The target was a DUF192 domain-containing protein from Thermaceae.

Target sequence: MARLKWLLIGMLSFLGAYGYFVAFQLQSRVPPGPKFPEGTLLVVTSERTLELVVEIADTPERWARGLMFRDSLPEDRGMVFLFPRTTDTGFWMKNTRIPLSIAFFDGEGVILRIMDMEPCLADPCPVYTPGVAYRGALEVNQGWFERHGVREGDYVSLVSVPPR

Starting minibinder sequence: MSSLPKSISPELKRRVQALIGLFLLLIEEAEDDEEREEYEDKLLEVQYLLDDAQMPNIPPMQRQWIIEWFEEVIEEYRDELEEFVESQ

Folding the sequences together gives this model.
Amino acid sequence: MARLKWLLIGMLSFLGAYGYFVAFQLQSRVPPGPKFPEGTLLVVTSERTLELVVEIADTPERWARGLMFRDSLPEDRGMVFLFPRTTDTGFWMKNTRIPLSIAFFDGEGVILRIMDMEPCLADPCPVYTPGVAYRGALEVNQGWFERHGVREGDYVSLVSVPPR
Amino acid sequence: MSSLPKSISPELKRRVQALIGLFLLLIEEAEDDEEREEYEDKLLEVQYLLDDAQMPNIPPMQRQWIIEWFEEVIEEYRDELEEFVESQ
Repeated sequence: MARLKWLLIGMLSFLGAYGYFVAFQLQSRVPPGPKFPEGTLLVVTSERTLELVVEIADTPERWARGLMFRDSLPEDRGMVFLFPRTTDTGFWMKNTRIPLSIAFFDGEGVILRIMDMEPCLADPCPVYTPGVAYRGALEVNQGWFERHGVREGDYVSLVSVPPR
Repeated sequence: MSSLPKSISPELKRRVQALIGLFLLLIEEAEDDEEREEYEDKLLEVQYLLDDAQMPNIPPMQRQWIIEWFEEVIEEYRDELEEFVESQ
């Protein structure tokens, strides 16, 4: 008992110095983040239906990570954020390297607001607030909605989700 | 609807700091490179998220998501954390 207690106290002192060493070794490393399930998202306009392969952010870990640290996003891919409740808070682009556009949508999938968002690699990062309540959001490469004629009032439909 | 957190509570911060200490111990005690790298990745994620959660301009929902993630990890390691804290 007493010998074990002194050993553990010694480890805490070592862990302090070891903690600085480990932090130094890790300072350039990108955290691995969560795995994202994939699905097919339809974006439906008055003129056509577009398909995206989307990564799905439906948990706190996935929402917090988003597309951080990505160097690119293919034109036919995106990330869809699904929330269990309506919210009105904003998104930020901290640690996001690629320009994005975001469409905020309601519980029926109707696009309520579209915004462009800029990369941010140094604090402080601006917060993008849609000014409306929403249940989800779709992130794509910046300009994608404009290039494909997608506007507020168009809608999204998630038609393929893998089993959990 | 609900009040979103404006800061990370001192109690949660203390629990996350204990989690950091636990991961440092697990890194030091790791039996092979794969086990050590796993705990290094967890340590790094916790450190990034703790930094973000403390930013004054973080979106309140982003802070809430980070807090929920911390609570999940703390629960996952509950027994190890209790033993680690008692050993302080």

All structures and binding effects described here were computed rather than measured, and are best read as plausible estimates.

## Round 1: L44V+Y48H

Both substitutions lay in the binder's second helix, where Leu44 rested against target Leu26, Arg29 and Pro31, and Tyr48 against target Pro31 and Phe69. The pair gave a predicted gain over the starting design and became the running best.

Val44 kept the same partners, while His48 retained Pro31. Binder Glu45 reached target Pro32, and binder Glu37 lost a backbone hydrogen bond to target Arg29. Smaller side chains may have let the helix settle against this proline-rich loop, although neither substitution was tested alone.

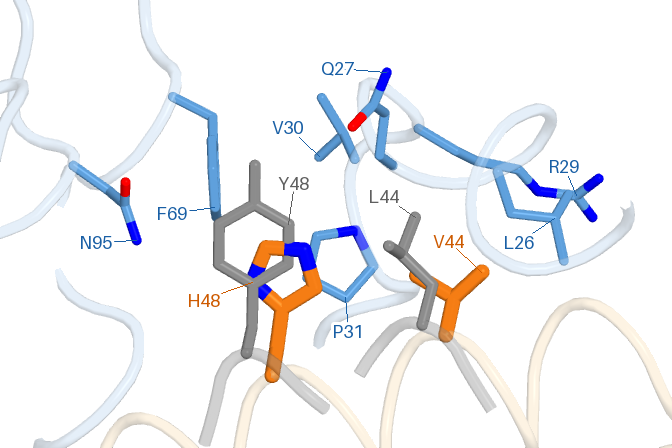
L44V and Y48H, with old side chains in gray, new ones in orange and target residues, including Leu26, Arg29, Pro31 and Phe69, in blue. Dashes in these pictures mark polar contacts in a single prediction; the discussion ignores those that don't recur across predictions.

## Round 2: L24M+E28M

Methionine replaced two residues of the first helix: Leu24, which touched target Phe14, Gly19 and Val22, and Glu28, which touched target Tyr18. A predicted loss followed, and the running best stood.

Met28 still met Tyr18, but Met24 exchanged Phe14 and Val22 for target Ala23, and binder Met61 left target Trp63. Flexible methionine may have fitted the target helix less snugly than a branched side chain.

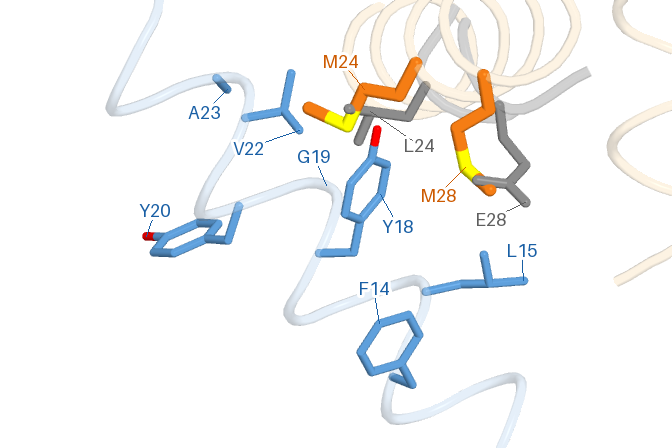
L24M and E28M beside target Phe14, Tyr18, Gly19, Val22 and Ala23.

## Round 3: G21W+H48V

Gly21, in the first helix, only grazed target Phe14 and Leu15, while His48 lay against target Pro31. Substituting tryptophan and valine produced a large predicted loss, and both were discarded.

Trp21 made contact with Leu15, but Val48 scarcely reached Pro31. Binder Glu45 also left target Pro32, and the backbone hydrogen bond from binder Glu37 returned. Valine was possibly too short to support the target loop, though the added bulk at position 21 could also have been responsible.

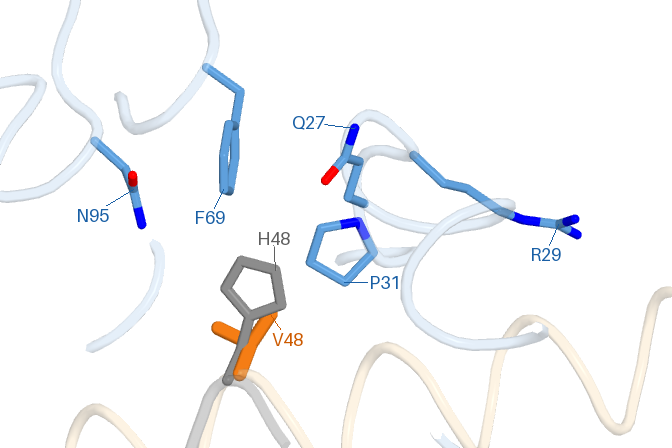
H48V with target Arg29, Pro31 and Phe69.

## Round 4: H48M+N57I

This round altered His48, the neighbor of target Pro31, and Asn57, a binder loop residue hydrogen-bonded to the backbone of target Cys125. The result was a predicted loss against the running best, which was retained.

The binder shifted on the target. Met48 met target Phe69 instead of Pro31, Ile57 made only glancing contacts, and binder Asp51 lost its salt bridge to target Lys94. An isoleucine side chain cannot form hydrogen bonds, so the loop may have lost an anchor.

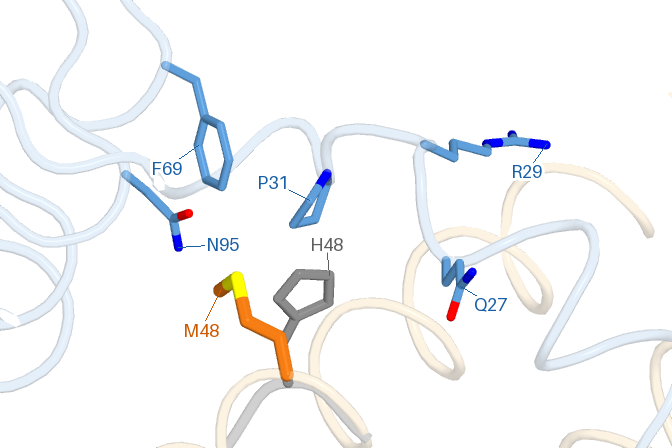
H48M with target Pro31, Phe69 and Asn95.

## Round 5: E45R+M55A

Glu45, in the second helix, touched target Pro32 and sat near the like charge of target Glu61. Met55, in the following loop, lay against target Trp92 and Asp123. Their replacement brought a predicted gain, and both substitutions joined the running best.

Arg45 kept Pro32 and formed a salt bridge with Glu61, plausibly turning repulsion into attraction. Ala55 touched Trp92 and target Lys94, and its small size may have let the loop reseat: binder Pro56 reached target Asp123 and Pro124, and binder Gln62 hydrogen-bonded to Trp92. Binder Asp52 gave up its Trp92 contact and its salt bridge to Lys94.

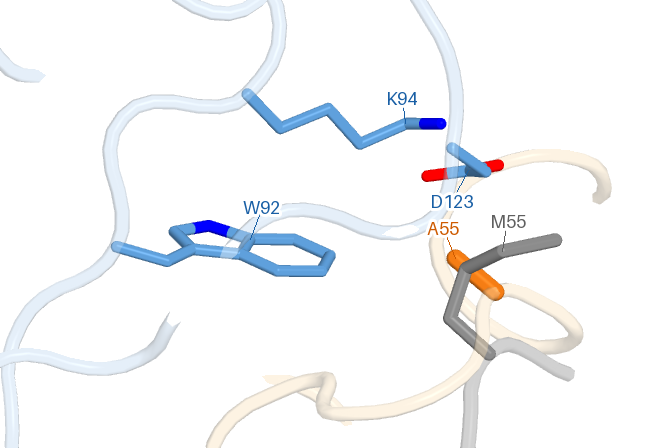
M55A beside target Trp92, Lys94 and Asp123.

## Round 6: D51E+M61Q

Asp51, in the second helix, paired with target Lys94 close to the negative charge of target Asp123. Met61, in the third, brushed target Thr87 and Thr89. The substitutions led to a predicted loss and were dropped.

Glu51 kept both charge interactions, and Gln61 remained peripheral. Binder Asp52 regained its salt bridge to Lys94, but binder Ala55 left that lysine and binder Gln62 lost its hydrogen bond to target Trp92. That rearrangement may have been the cost.

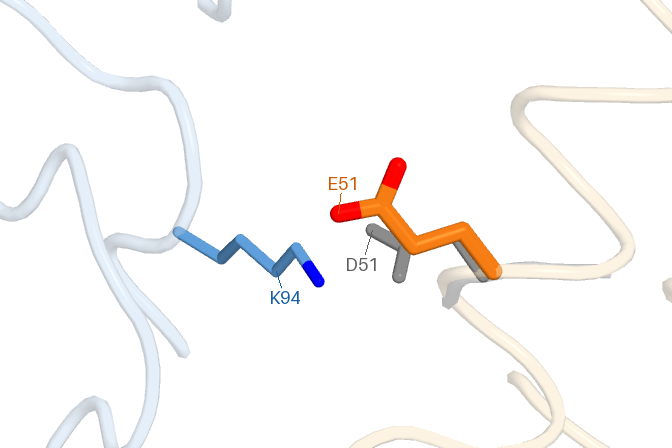
D51E and target Lys94.

## Round 7: Q47L+D51E

The same lengthening of Asp51, the partner of target Lys94, was combined with leucine in place of Gln47, which skimmed target Ala23, Leu26 and Gln27 from the second helix. Predicted binding was essentially unchanged, so neither was kept.

Leu47 settled against Ala23 and Gln27, and Glu51 added a hydrogen bond to Gln27. These contacts may have been offset elsewhere, notably where binder Asp41 lost its salt bridge to target Arg29.

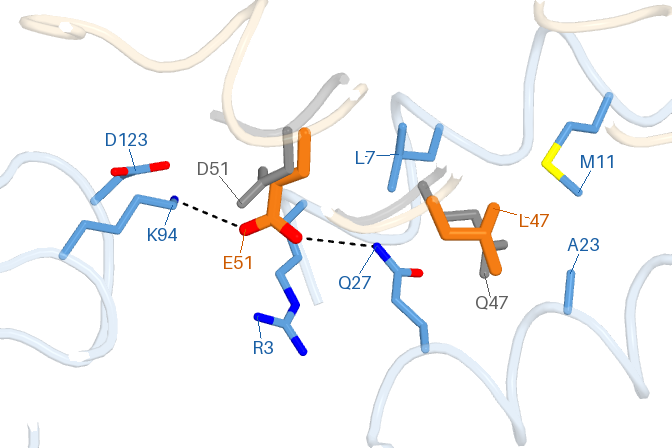
Q47L and D51E with target Ala23, Gln27, Lys94 and Asp123.

## Round 8: S2E+L24I

Ser2, near the binder's amino terminus, had no lasting contact with the target, whereas Leu24 covered target Gly19 and Val22. Neither a gain nor a loss was predicted, and the running best remained.

Glu2 stayed out of the interface, and Ile24 touched only Gly19. Isoleucine apparently preserved enough of leucine's hydrophobic character to stand in for it.

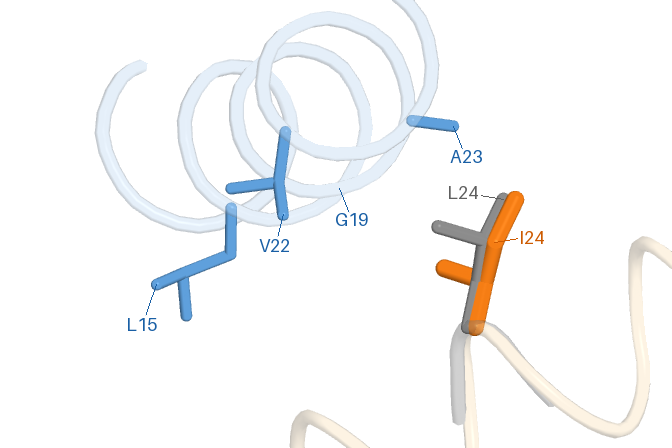
L24I beside target Gly19, Val22 and Ala23.

## Round 9: Q47F+F84W

Phenylalanine replaced Gln47, loosely adjacent to target Ala23, Leu26 and Gln27, and tryptophan replaced Phe84, a third-helix residue outside the interface. The variant was predicted to be about level with the running best and was not adopted.

Phe47 engaged those residues along with target Leu4 and Leu8, and the binder's first helix picked up target Leu7, Met11 and Ala23. Trp84 found no partner. The contacts did not explain why the extra hydrophobic packing brought no benefit.

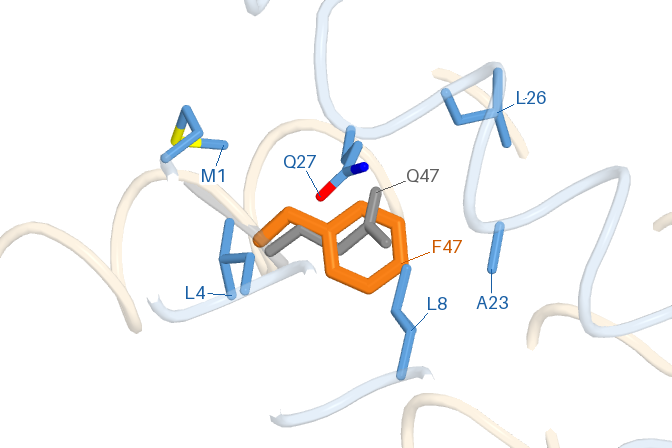
Q47F among target Leu4, Leu8, Ala23, Leu26 and Gln27.

## Round 10: R14E+L24I

In the first helix, a charge reversal at Arg14, which had no stable target partner, accompanied isoleucine in place of Leu24, over target Gly19 and Val22. The prediction showed no appreciable change, and both were set aside.

Ile24 again lost Val22, while binder Glu28 reached target Tyr18 and binder Met61 reached target Phe83. Glu14 remained unengaged, which probably explains why its charge mattered little.

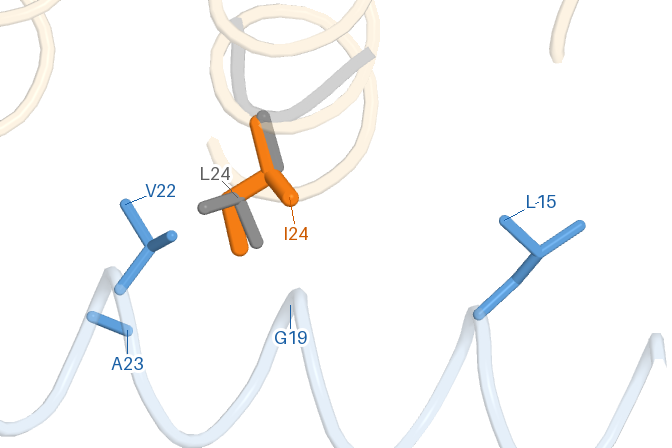
L24I with target Leu15, Gly19 and Val22.

## Round 11: D51L+Q62K

Asp51 formed a salt bridge with target Lys94. Gln62, in the third helix, touched target Ala64 and Trp92 and hydrogen-bonded to the latter. Replacing both left predicted binding about the same, and the running best was kept.

Leu51 hardly reached Lys94, but binder Asp52 took over the salt bridge. Lys62 kept both neighbors and hydrogen-bonded to the Ala64 backbone instead. These exchanges, with the removal of a negative charge near target Asp123, may have balanced the lost bonds.

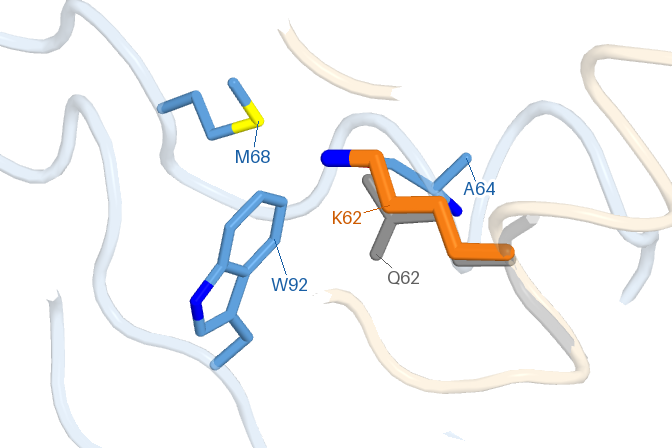
Q62K beside target Ala64, Met68 and Trp92.

## Round 12: V44L+R45E

Two binder positions returned to their starting residues: Val44, against target Leu26, Arg29 and Pro31, and Arg45, against target Pro32 and Glu61. This reversal caused a predicted loss and was not carried forward.

Leu44 no longer touched Leu26. Glu45 found a salt bridge with target Arg65 but again faced the like charge of Glu61, and the hydrogen bond from binder Gln62 to target Trp92 disappeared. The result supported Val44 and Arg45 as a pair, probably for their fit and charge, without separating their contributions.

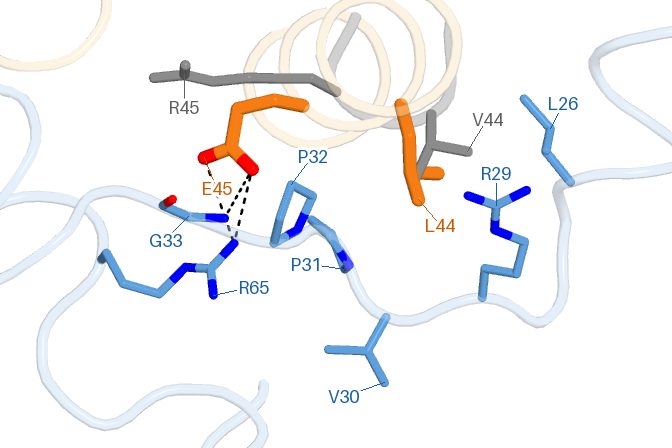
V44L and R45E with target Leu26, Arg29, Pro31, Pro32 and Arg65.

## Round 13: Q17I+W65V

Gln17, in the first helix, made no consistent contact, while Trp65, in the third, spread across target Pro60, Glu61 and Ala64. A predicted loss resulted, leaving the running best in place.

Val65 reached only Pro60, and Ile17 remained free of the target. The likeliest cause was that valine covered too little of the helical surface previously occupied by the indole ring.

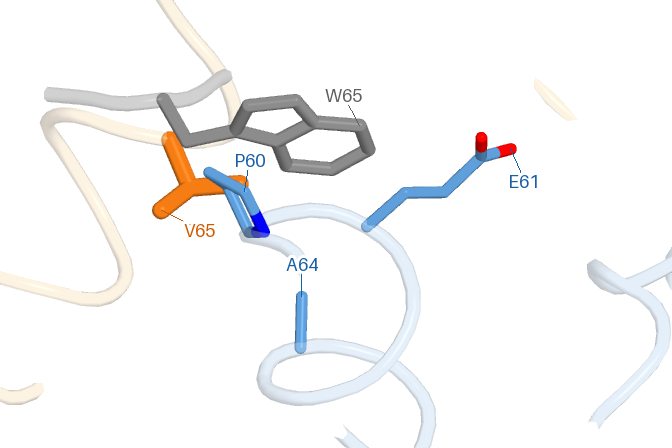
W65V with target Pro60, Glu61 and Ala64.

## Round 14: D41Y+D52A

Two aspartates of the second helix were substituted. Asp41 paired with target Arg29 and touched target Pro32, and Asp52 lay against target Lys94. The variant showed a predicted loss and was discarded.

Tyr41 kept Pro32 but could not form the salt bridge, and Ala52 made only faint contact with Lys94 and target Trp92. Removing acidic groups beside two basic target residues probably reduced charge complementarity, though either substitution could have dominated.

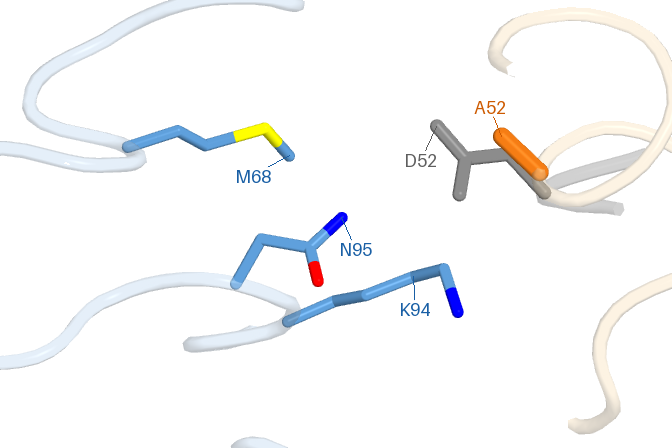
D52A near target Met68, Lys94 and Asn95.

## Round 15: E40D+D51E

Both substitutions preserved charge in the second helix. They shortened Glu40, which leaned on target Leu26 and paired with target Arg29, and lengthened Asp51, opposite target Lys94. The outcome was a predicted loss, and neither was retained.

Both salt bridges survived, but Leu26 lost contact with binder positions 40 and 44, and binder Leu24 parted from target Gly19 and Val22. The shorter Asp40 may have disturbed packing along this target helix, although a contribution from Glu51 could not be excluded.

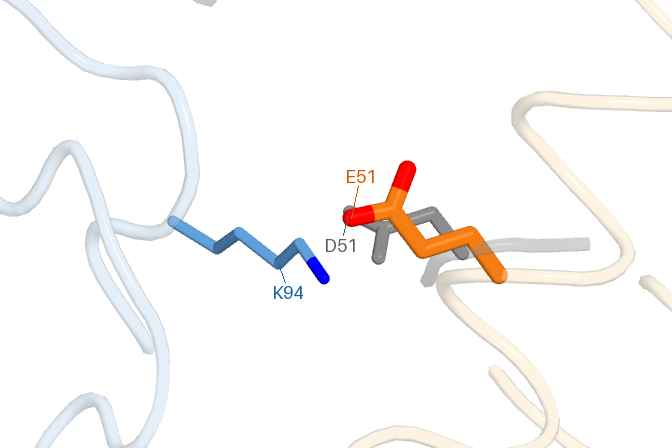
D51E opposite target Lys94.

## Round 16: Q47M+W65F

Binder Gln47 lay at the fringe of target Ala23, Leu26 and Gln27, and binder Trp65 covered target Pro60, Glu61 and Ala64. With methionine and phenylalanine in their places, predicted binding held steady, and the running best was unchanged.

Met47 rested against Ala23 and Leu26. Phe65 kept all of tryptophan's partners, unlike valine in round 13, suggesting that a smaller aromatic ring could cover this patch.

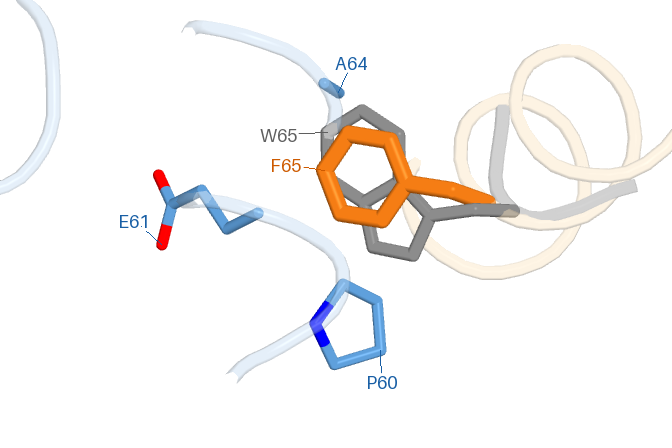
W65F with target Pro60, Glu61 and Ala64.

## Round 17: V44E+N57L

Binder Val44 sat among target Leu26, Arg29 and Pro31, while binder Asn57 bonded to the backbone of target Cys125 and touched target Val127. The substitutions gave a large predicted loss and were rejected.

The binder could not be placed reliably on the target, so no new contacts could be assigned. A charge in a largely nonpolar site, the removal of the loop's hydrogen bond, or both may have been responsible.

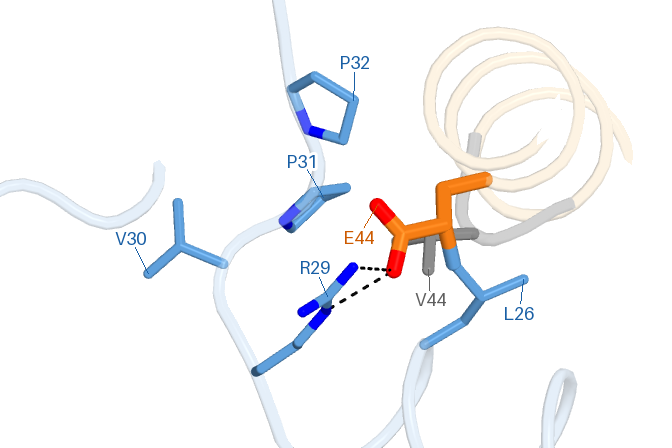
V44E with target Leu26, Arg29 and Pro31.

## The final design

The best design overall was that of round 5, carrying L44V+E45R+Y48H+M55A. It showed a large predicted gain over the start, with an interface modelled with confidence.

Final sequence: MSSLPKSISPELKRRVQALIGLFLLLIEEAEDDEEREEYEDKLVRVQHLLDDAQAPNIPPMQRQWIIEWFEEVIEEYRDELEEFVESQ

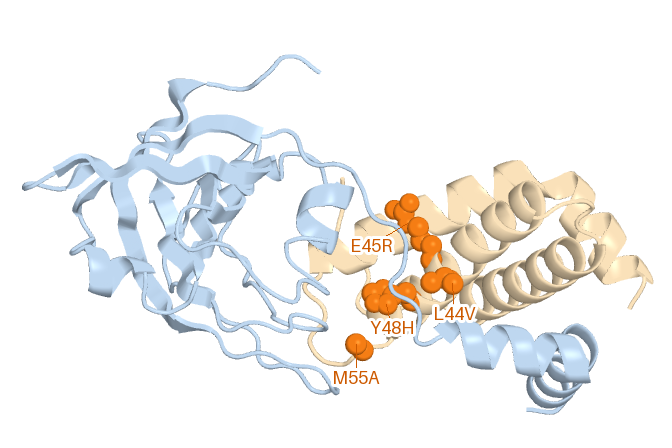
The final complex, with the target in pale blue, the binder in pale orange and side chains that differ from the start as orange spheres.

## What the target wants from a binder

Because substitutions came in pairs, preferences at single positions remain inferences. Along the binder's second helix, the predictions favored Glu40 and Asp41 as acidic partners for target Arg29, a compact hydrophobic residue at 44, a positive charge at 45 facing target Glu61, and histidine at 48 against target Pro31. Target Lys94 could take its acidic partner from either position 51 or 52.

Around target Trp92, the favored binder had a small residue at 55, nonpolar Ile58 and Pro59, a hydrogen-bonding side chain at 62, and Asn57 bonded to the backbone of target Cys125. An aromatic ring at binder position 65 and a branched hydrophobic residue at 24 completed the interface.

Extra hydrophobic contact at binder position 47 and substitutions at 2, 14 and 84 brought no evident benefit. The predictions argued against combinations that put negative charge at 44 or 45, placed aliphatic side chains at 48 or 57, shortened Glu40, removed the acids at 41 and 52, or gave up the ring at 65.